Scientist: How does a small binder grip exposed strands where acidic and polar side chains surround a few hydrophobic ones? It has to compete with water for much of that surface. The target is a DUF2283 domain-containing protein from Actinomycetes, and the design is a 78-residue minibinder.

Target sequence: MHIEYDQENDTAYVSLVARIADGAAVRQVTVEAPGGKADLNLDFDASGHLLGIEVIGARAALPAELLGRDEPRG

Starting binder: SLLTKEELVAESVEILKQPGILKGKVFELIAETVPDSEADEIINRVFAELEKQGVKLRFTAEEMKEQYEKFYKKLMAQ

Modelled complex:
């Protein structure tokens, strides 16, 4: 599982698998995050398995440590 | 942005063809390039080009237009 963050556009992609092959995602479901400041686009394969999530408004919807903004705790 | 509409469509097509699609990146590009009144036209043209290339996305043009309007309202409220 890994997260790719685009700071310029404040978008992130959370991949639940190491690689999503071309065409593997065949259905997307969109959910508005609490507070209305972000959208979550859930990508599913043909078997109905969740492959990944696009996060629009990533700073509002994801903890800072997931975006590479986490600071070490002493 | 200094993109023409043709360049906006072409770039959006290439972004959406990637396995880890960042629809939000395309939304930002559309918002920077054309007024809201033209966004539906751009999205229609992007999907027309994808169809010509035999590329099938996991969402429809109508779903993308609906999500774009929500994105646009949030962007304008900032």
């Amino acid at each position: 599982m890994h997260i790719e963050y685009d700071q310029e556009n404040d978008t992130a992609y959370v991949s639940l698998v190491a690689r999503i092959a071309d065409g593997a995602a065949v259905r997307q479901v969109t959910v508005e995050a609490p507070g209305g400041k972000a959208d979550l686009n859930l990508d599913f394969d043909a078997s109905g398995h969740l492959l990944g999530i696009e996060v629009i408004g990533a700073r509002a919807a994801l903890p800072a440590e997931l975006l590479g903004r986490d600071e070490p705790r002493g | 942005s200094l993109l023409t509409k043709e360049e906006l469509v072409a770039e959006s097509v290439e972004i959406l063809k990637q396995p880890g699609i960042l629809k939000g990146k395309v939304f930002e590009l559309i918002a920077e390039t054309v007024p809201d009144s033209e966004a539906d036209e751009i999205i229609n043209r992007v999907f027309a080009e994808l169809e010509k290339q035999g590329v099938k996305l996991r969402f429809t043009a109508e779903e993308m237009k609906e999500q774009y309007e929500k994105f646009y309202k949030k962007l304008m409220a900032q």

Colleague: Every structure and change in binding here is a computed prediction, unconfirmed by measurement. Each variant mutates the binder's running best and replaces it only by ranking better.

Scientist: What does I21->L/F59->R do, at two loop positions?

Colleague: It ranks worse than the start, which stays. Binder I21 lightly touches target Y13 and E54, and binder F59 grazes target Q28. The variant has no reliable pose, and neither mutation can be blamed alone.

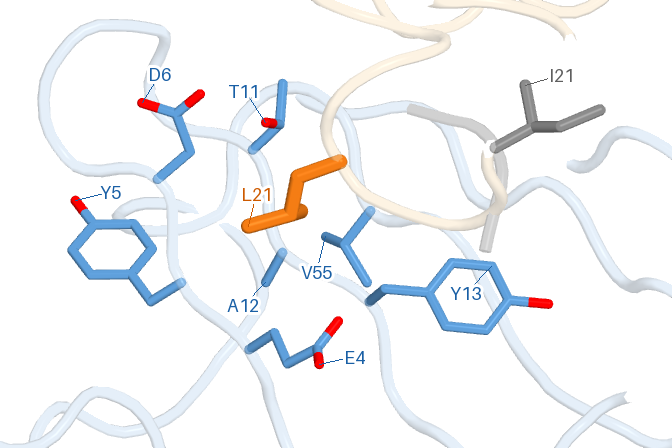
I21->L is overlaid on the earlier pose, with the old side chain gray, the new one orange, and target residues including T11 and Y13 blue. Each close-up shows one of several predicted models, with close polar atoms joined by dashes; the description keeps to bonds found in a majority of the models.

Scientist: And G20->K, in the loop before helix 2?

Colleague: Computed binding goes up, making this the running best. Glycine only brushes target Y13, whereas lysine lies against target Y13 and I20 and forms a salt bridge with E4. Its hydrocarbon stem and positive tip probably suit this mixed patch.

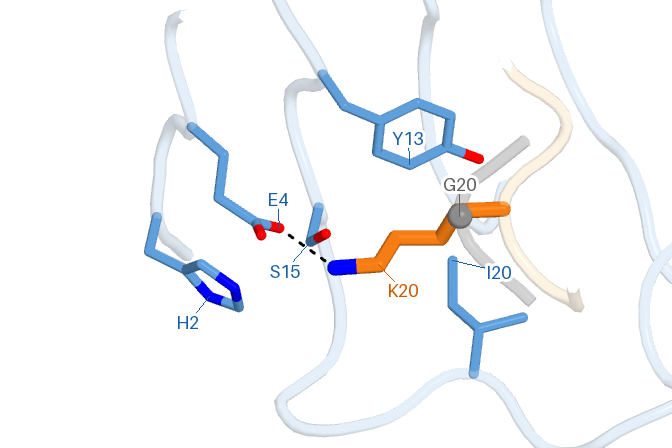
G20->K is shown with target E4, Y13 and I20.

Scientist: With K20 in place, what about F59->V?

Colleague: That is strongly disfavored by the calculation. The loop phenylalanine rests against target Q28, and with valine the binder cannot be placed confidently. A short, branched side chain may fail to fill the ring's space.

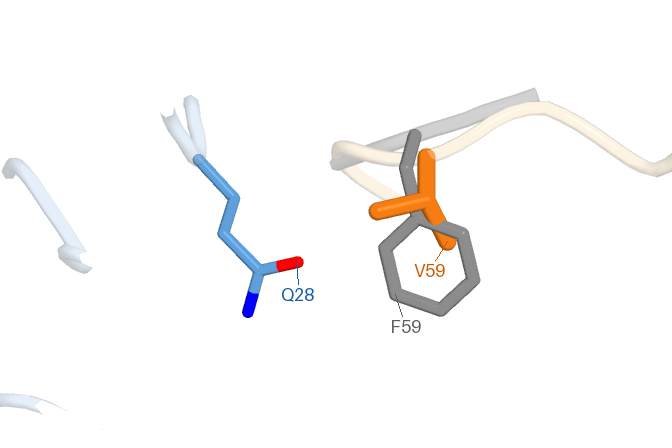
F59->V is shown beside target Q28.

Scientist: How does K23->A fare, in helix 2?

Colleague: It ranks far worse. Lysine hydrogen-bonds to target Q28 and, through its backbone, to target E54. Alanine has no side-chain donor, a plausible cost, though there is no dependable pose to show it.

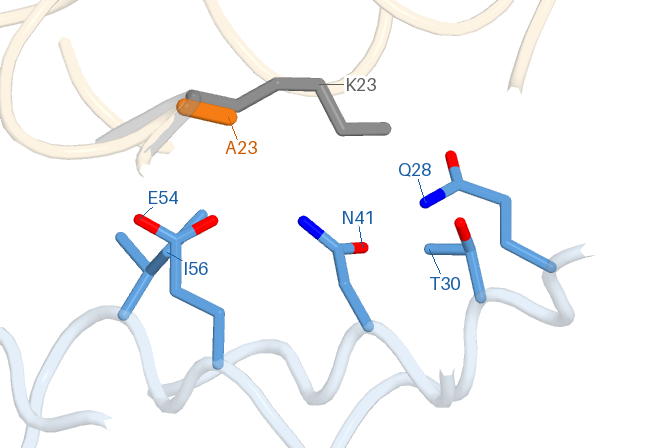
K23->A is shown with target Q28, N41 and E54.

Scientist: Suppose the adjacent loop residue changes too, in L22->K/K23->Y?

Colleague: Computed binding drops sharply. The pair puts a charge where binder L22 meets target Y13 and replaces the lysine that bonds to target Q28. The resulting pose is uncertain, and the two effects cannot be separated.

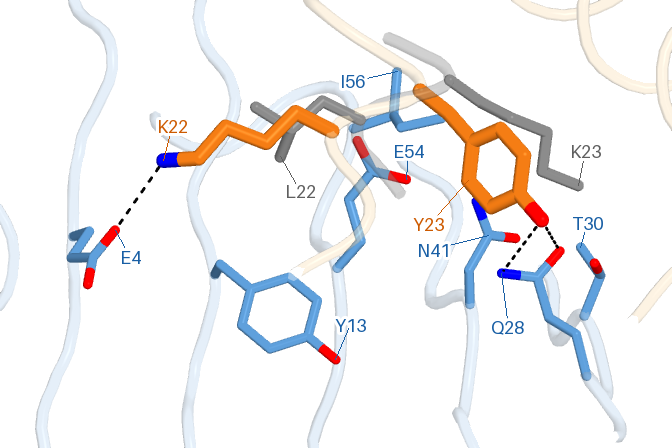
L22->K/K23->Y is shown with target Y13, Q28 and E54.

Scientist: What about K25->R, also in helix 2?

Colleague: The ranking is essentially unchanged, so K25 stays. Both side chains skim target N9, T11 and E54, and arginine also brushes D6. Elsewhere, binder K74 gains a hydrogen bond to the target G36 backbone, without evident benefit.

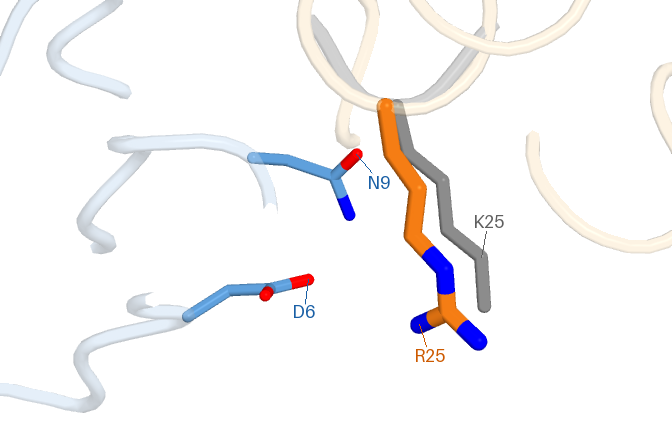
K25->R is shown near target D6 and N9.

Scientist: And the same exchange nearby, K23->R?

Colleague: It is computed to be unfavorable. No trustworthy pose shows whether the bonds to target Q28 and E54 survive. Since arginine keeps the charge, lysine's size or bonding geometry probably matters too.

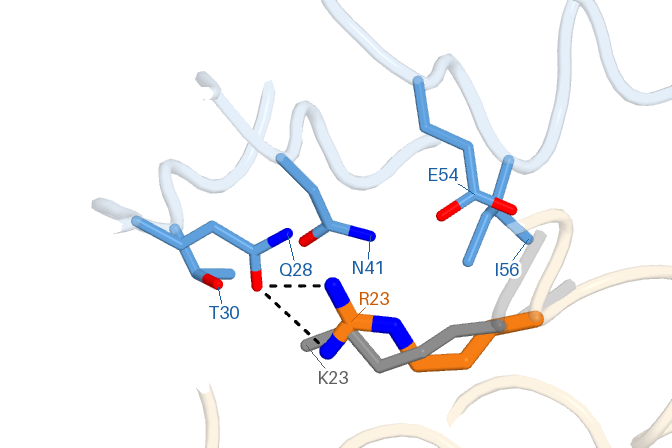
K23->R is shown with target Q28, T30 and E54.

Scientist: What happens with the loop mutation R58->P?

Colleague: It ranks far better and becomes the running best. Arginine lies along target A25 through Q28 and forms a salt bridge with D43. Proline gives up D43 but covers the same stretch, with a backbone-to-backbone hydrogen bond to target Q28, also seen in the start. Its ring may hold the loop in a shape that fits the strand. Binder Q67 also gains a hydrogen bond to target D39.

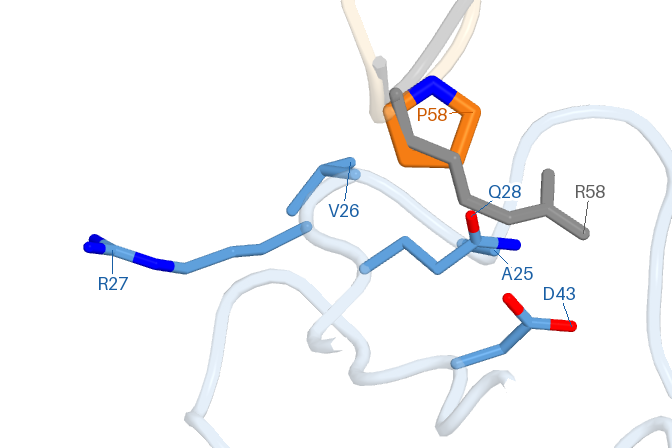
R58->P is shown with target A25 through Q28 and D43.

Scientist: Carrying K20 and P58, how does P19->E do?

Colleague: Computed binding goes down. The loop proline sits against target I20, A21 and D22. Glutamate keeps those contacts but brings its negative charge close to D22, so repulsion is a likely cost.

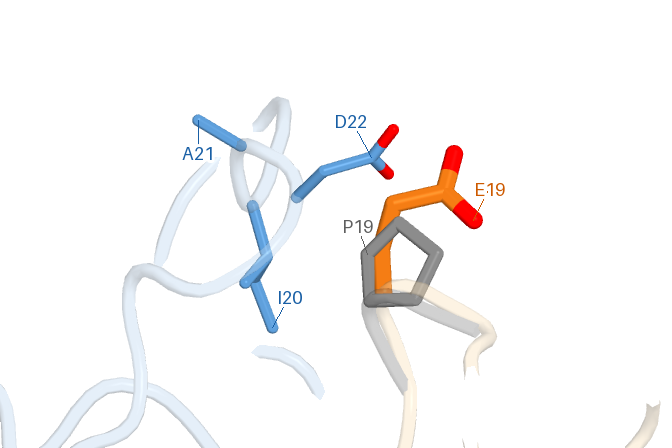
P19->E is shown with target I20, A21 and D22.

Scientist: And I21->Y, in that loop?

Colleague: The calculation disfavors it. Isoleucine makes only glancing contacts, while tyrosine presses against target A25 and D43 and hydrogen-bonds to the A25 backbone. However, binder P58 loses its contact with A25 and its backbone bond to target Q28. The larger ring may displace a more useful neighbor.

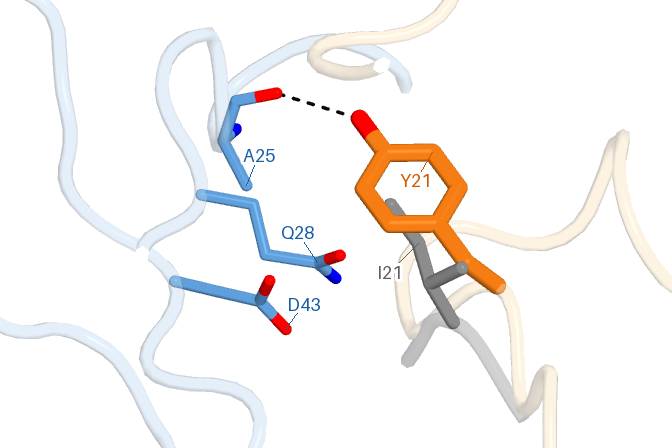
I21->Y is shown with target A25, Q28 and D43.

Scientist: What does P19->Y give?

Colleague: A far worse ranking. Tyrosine keeps contact with target I20 and makes a backbone hydrogen bond to D22, but loses proline's packing against A21 and D22. Binder Q67 also loses its bond to target D39. Taken with the glutamate result, this suggests proline's compact, rigid shape matters.

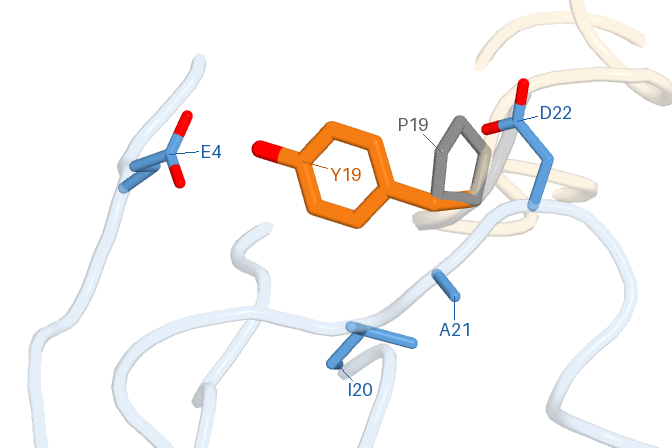
P19->Y is shown with target E4, I20, A21 and D22.

Scientist: Over in helix 4, what about Q67->K?

Colleague: It is computed to be strongly unfavorable. Glutamine hydrogen-bonds to target D39 and N41, whereas lysine just rests against target T30, and binder P58 loses its backbone bond. An amide can both donate and accept hydrogen bonds, which may serve better here than positive charge.

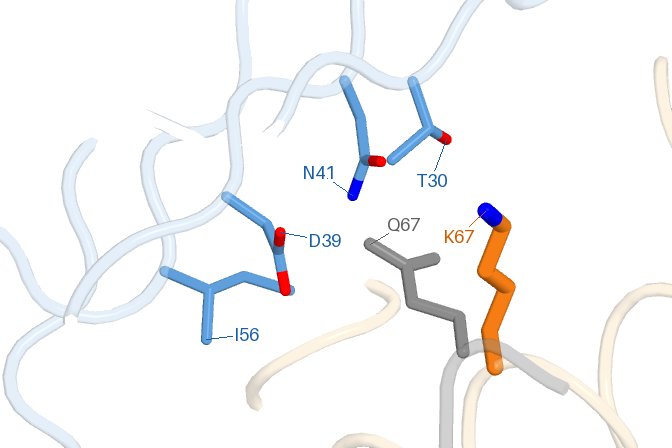
Q67->K is shown with target T30, D39 and N41.

Scientist: How does G24->Q turn out, in helix 2?

Colleague: Computed binding falls steeply. Glutamine retains glycine's backbone bond to target E54 and adds contacts with target T11 and I56. But binder F27 loses target I56, binder E28 loses target N9, and binder Q67 trades target D39 for T30. The added bulk seems to shift the interface.

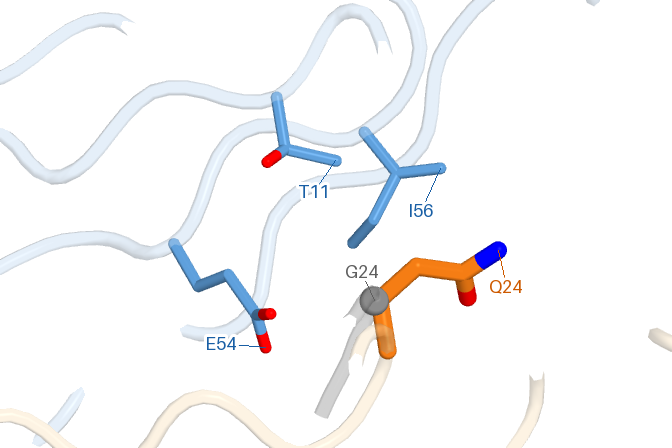
G24->Q is shown with target T11, E54 and I56.

Scientist: And F27->V, a turn along that helix?

Colleague: It ranks about level, so F27 stays. Phenylalanine leans on target I56, while valine has no steady contact, and binder F71 also leaves I56. New packing by binder I21 and L22 may compensate.

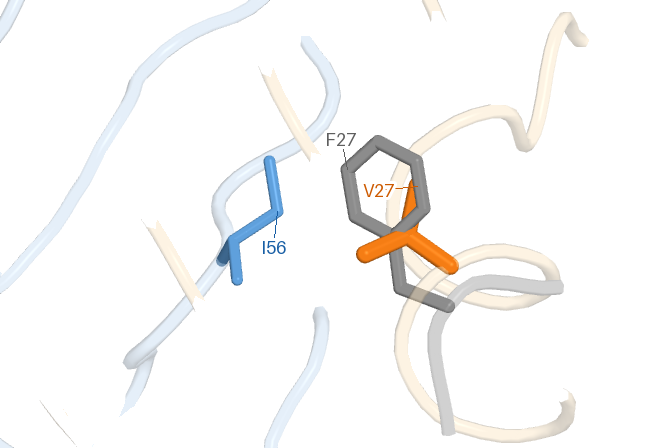
F27->V is shown beside target I56.

Scientist: What about P19->L/K74->L, in the loop and helix 4?

Colleague: The pair is heavily disfavored by the calculation. It removes the proline that fits against target I20 through D22, along with lysine's salt bridges to target E32 and D39. Either loss could matter, and no reliable pose emerges.

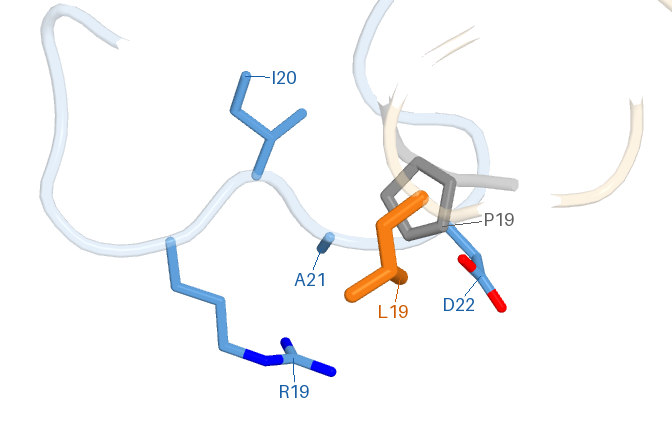
P19->L is shown with target R19, I20, A21 and D22.

Scientist: How does the loop mutation L22->Y compare?

Colleague: Computed binding holds about steady, and L22 is kept. Like leucine, tyrosine contacts target Y13, and it adds packing against target T11 and a hydrogen bond to E4. The contacts do not explain why this brings no gain.

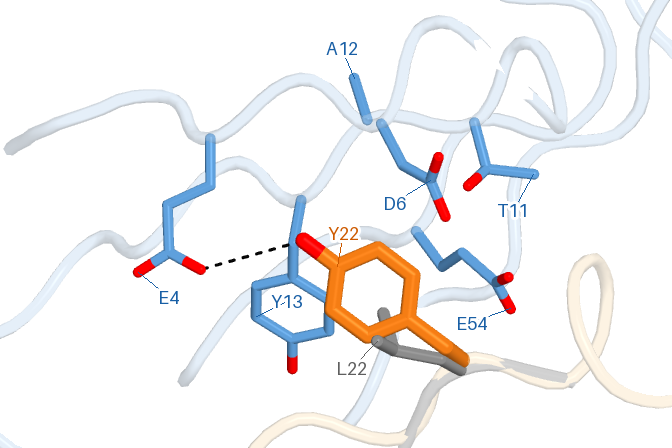
L22->Y is shown with target E4, T11 and Y13.

Scientist: And E28->N/K74->R, in helices 2 and 4?

Colleague: This variant is favored by the calculation and becomes the running best. Asparagine keeps glutamate's contact with target N9 and adds a hydrogen bond to its backbone. Arginine preserves the salt bridges to target E32 and D39, bonds to the backbone of target G36 and A38, and lies against K37 and A38. Binder K70 gains a salt bridge to target D39. Both new side chains offer donors suited to backbone carbonyls, but neither can be credited alone.

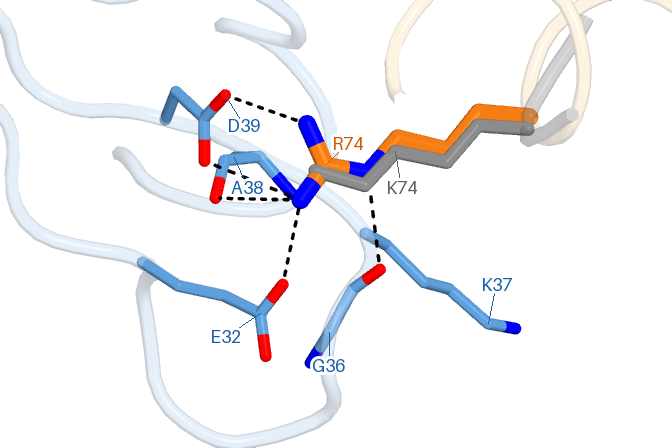
K74->R is shown with target E32 and G36 through D39.

Scientist: Which design is best overall?

Colleague: The one carrying G20->K/E28->N/R58->P/K74->R. It ranks far better than the start, and its interface is predicted with confidence.

Final binder: SLLTKEELVAESVEILKQPKILKGKVFNLIAETVPDSEADEIINRVFAELEKQGVKLPFTAEEMKEQYEKFYKRLMAQ

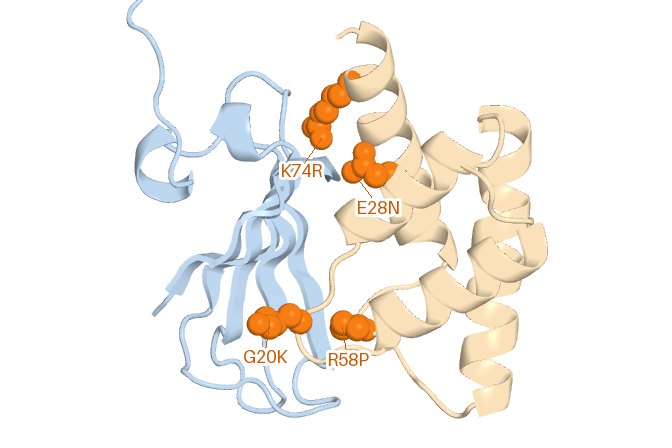
The final complex is shown with the target pale blue, the binder pale orange, and side chains that differ from the start as orange spheres.

Scientist: So what does this target want from a binder?

Colleague: The predictions favor compact, rigid prolines at binder positions 19 and 58, against target I20 through D22 and A25 through Q28 respectively. They favor lysine at 20, reaching across target Y13 to E4, and keeping binder K23 and G24 near target Q28 and E54, with F59 against Q28.

In helix 4, they favor the Q67 amide for target D39 and N41, and positive side chains facing target E32 and D39, though binder R74 is supported only together with N28. Binder positions 22, 25 and 27 each tolerate the single replacement tried.

They argue against bulk at binder positions 21 and 24, an acid or a large ring at 19, and replacing K23, F59 or Q67. Extra contacts alone do not assure better computed binding, especially when neighboring residues lose theirs.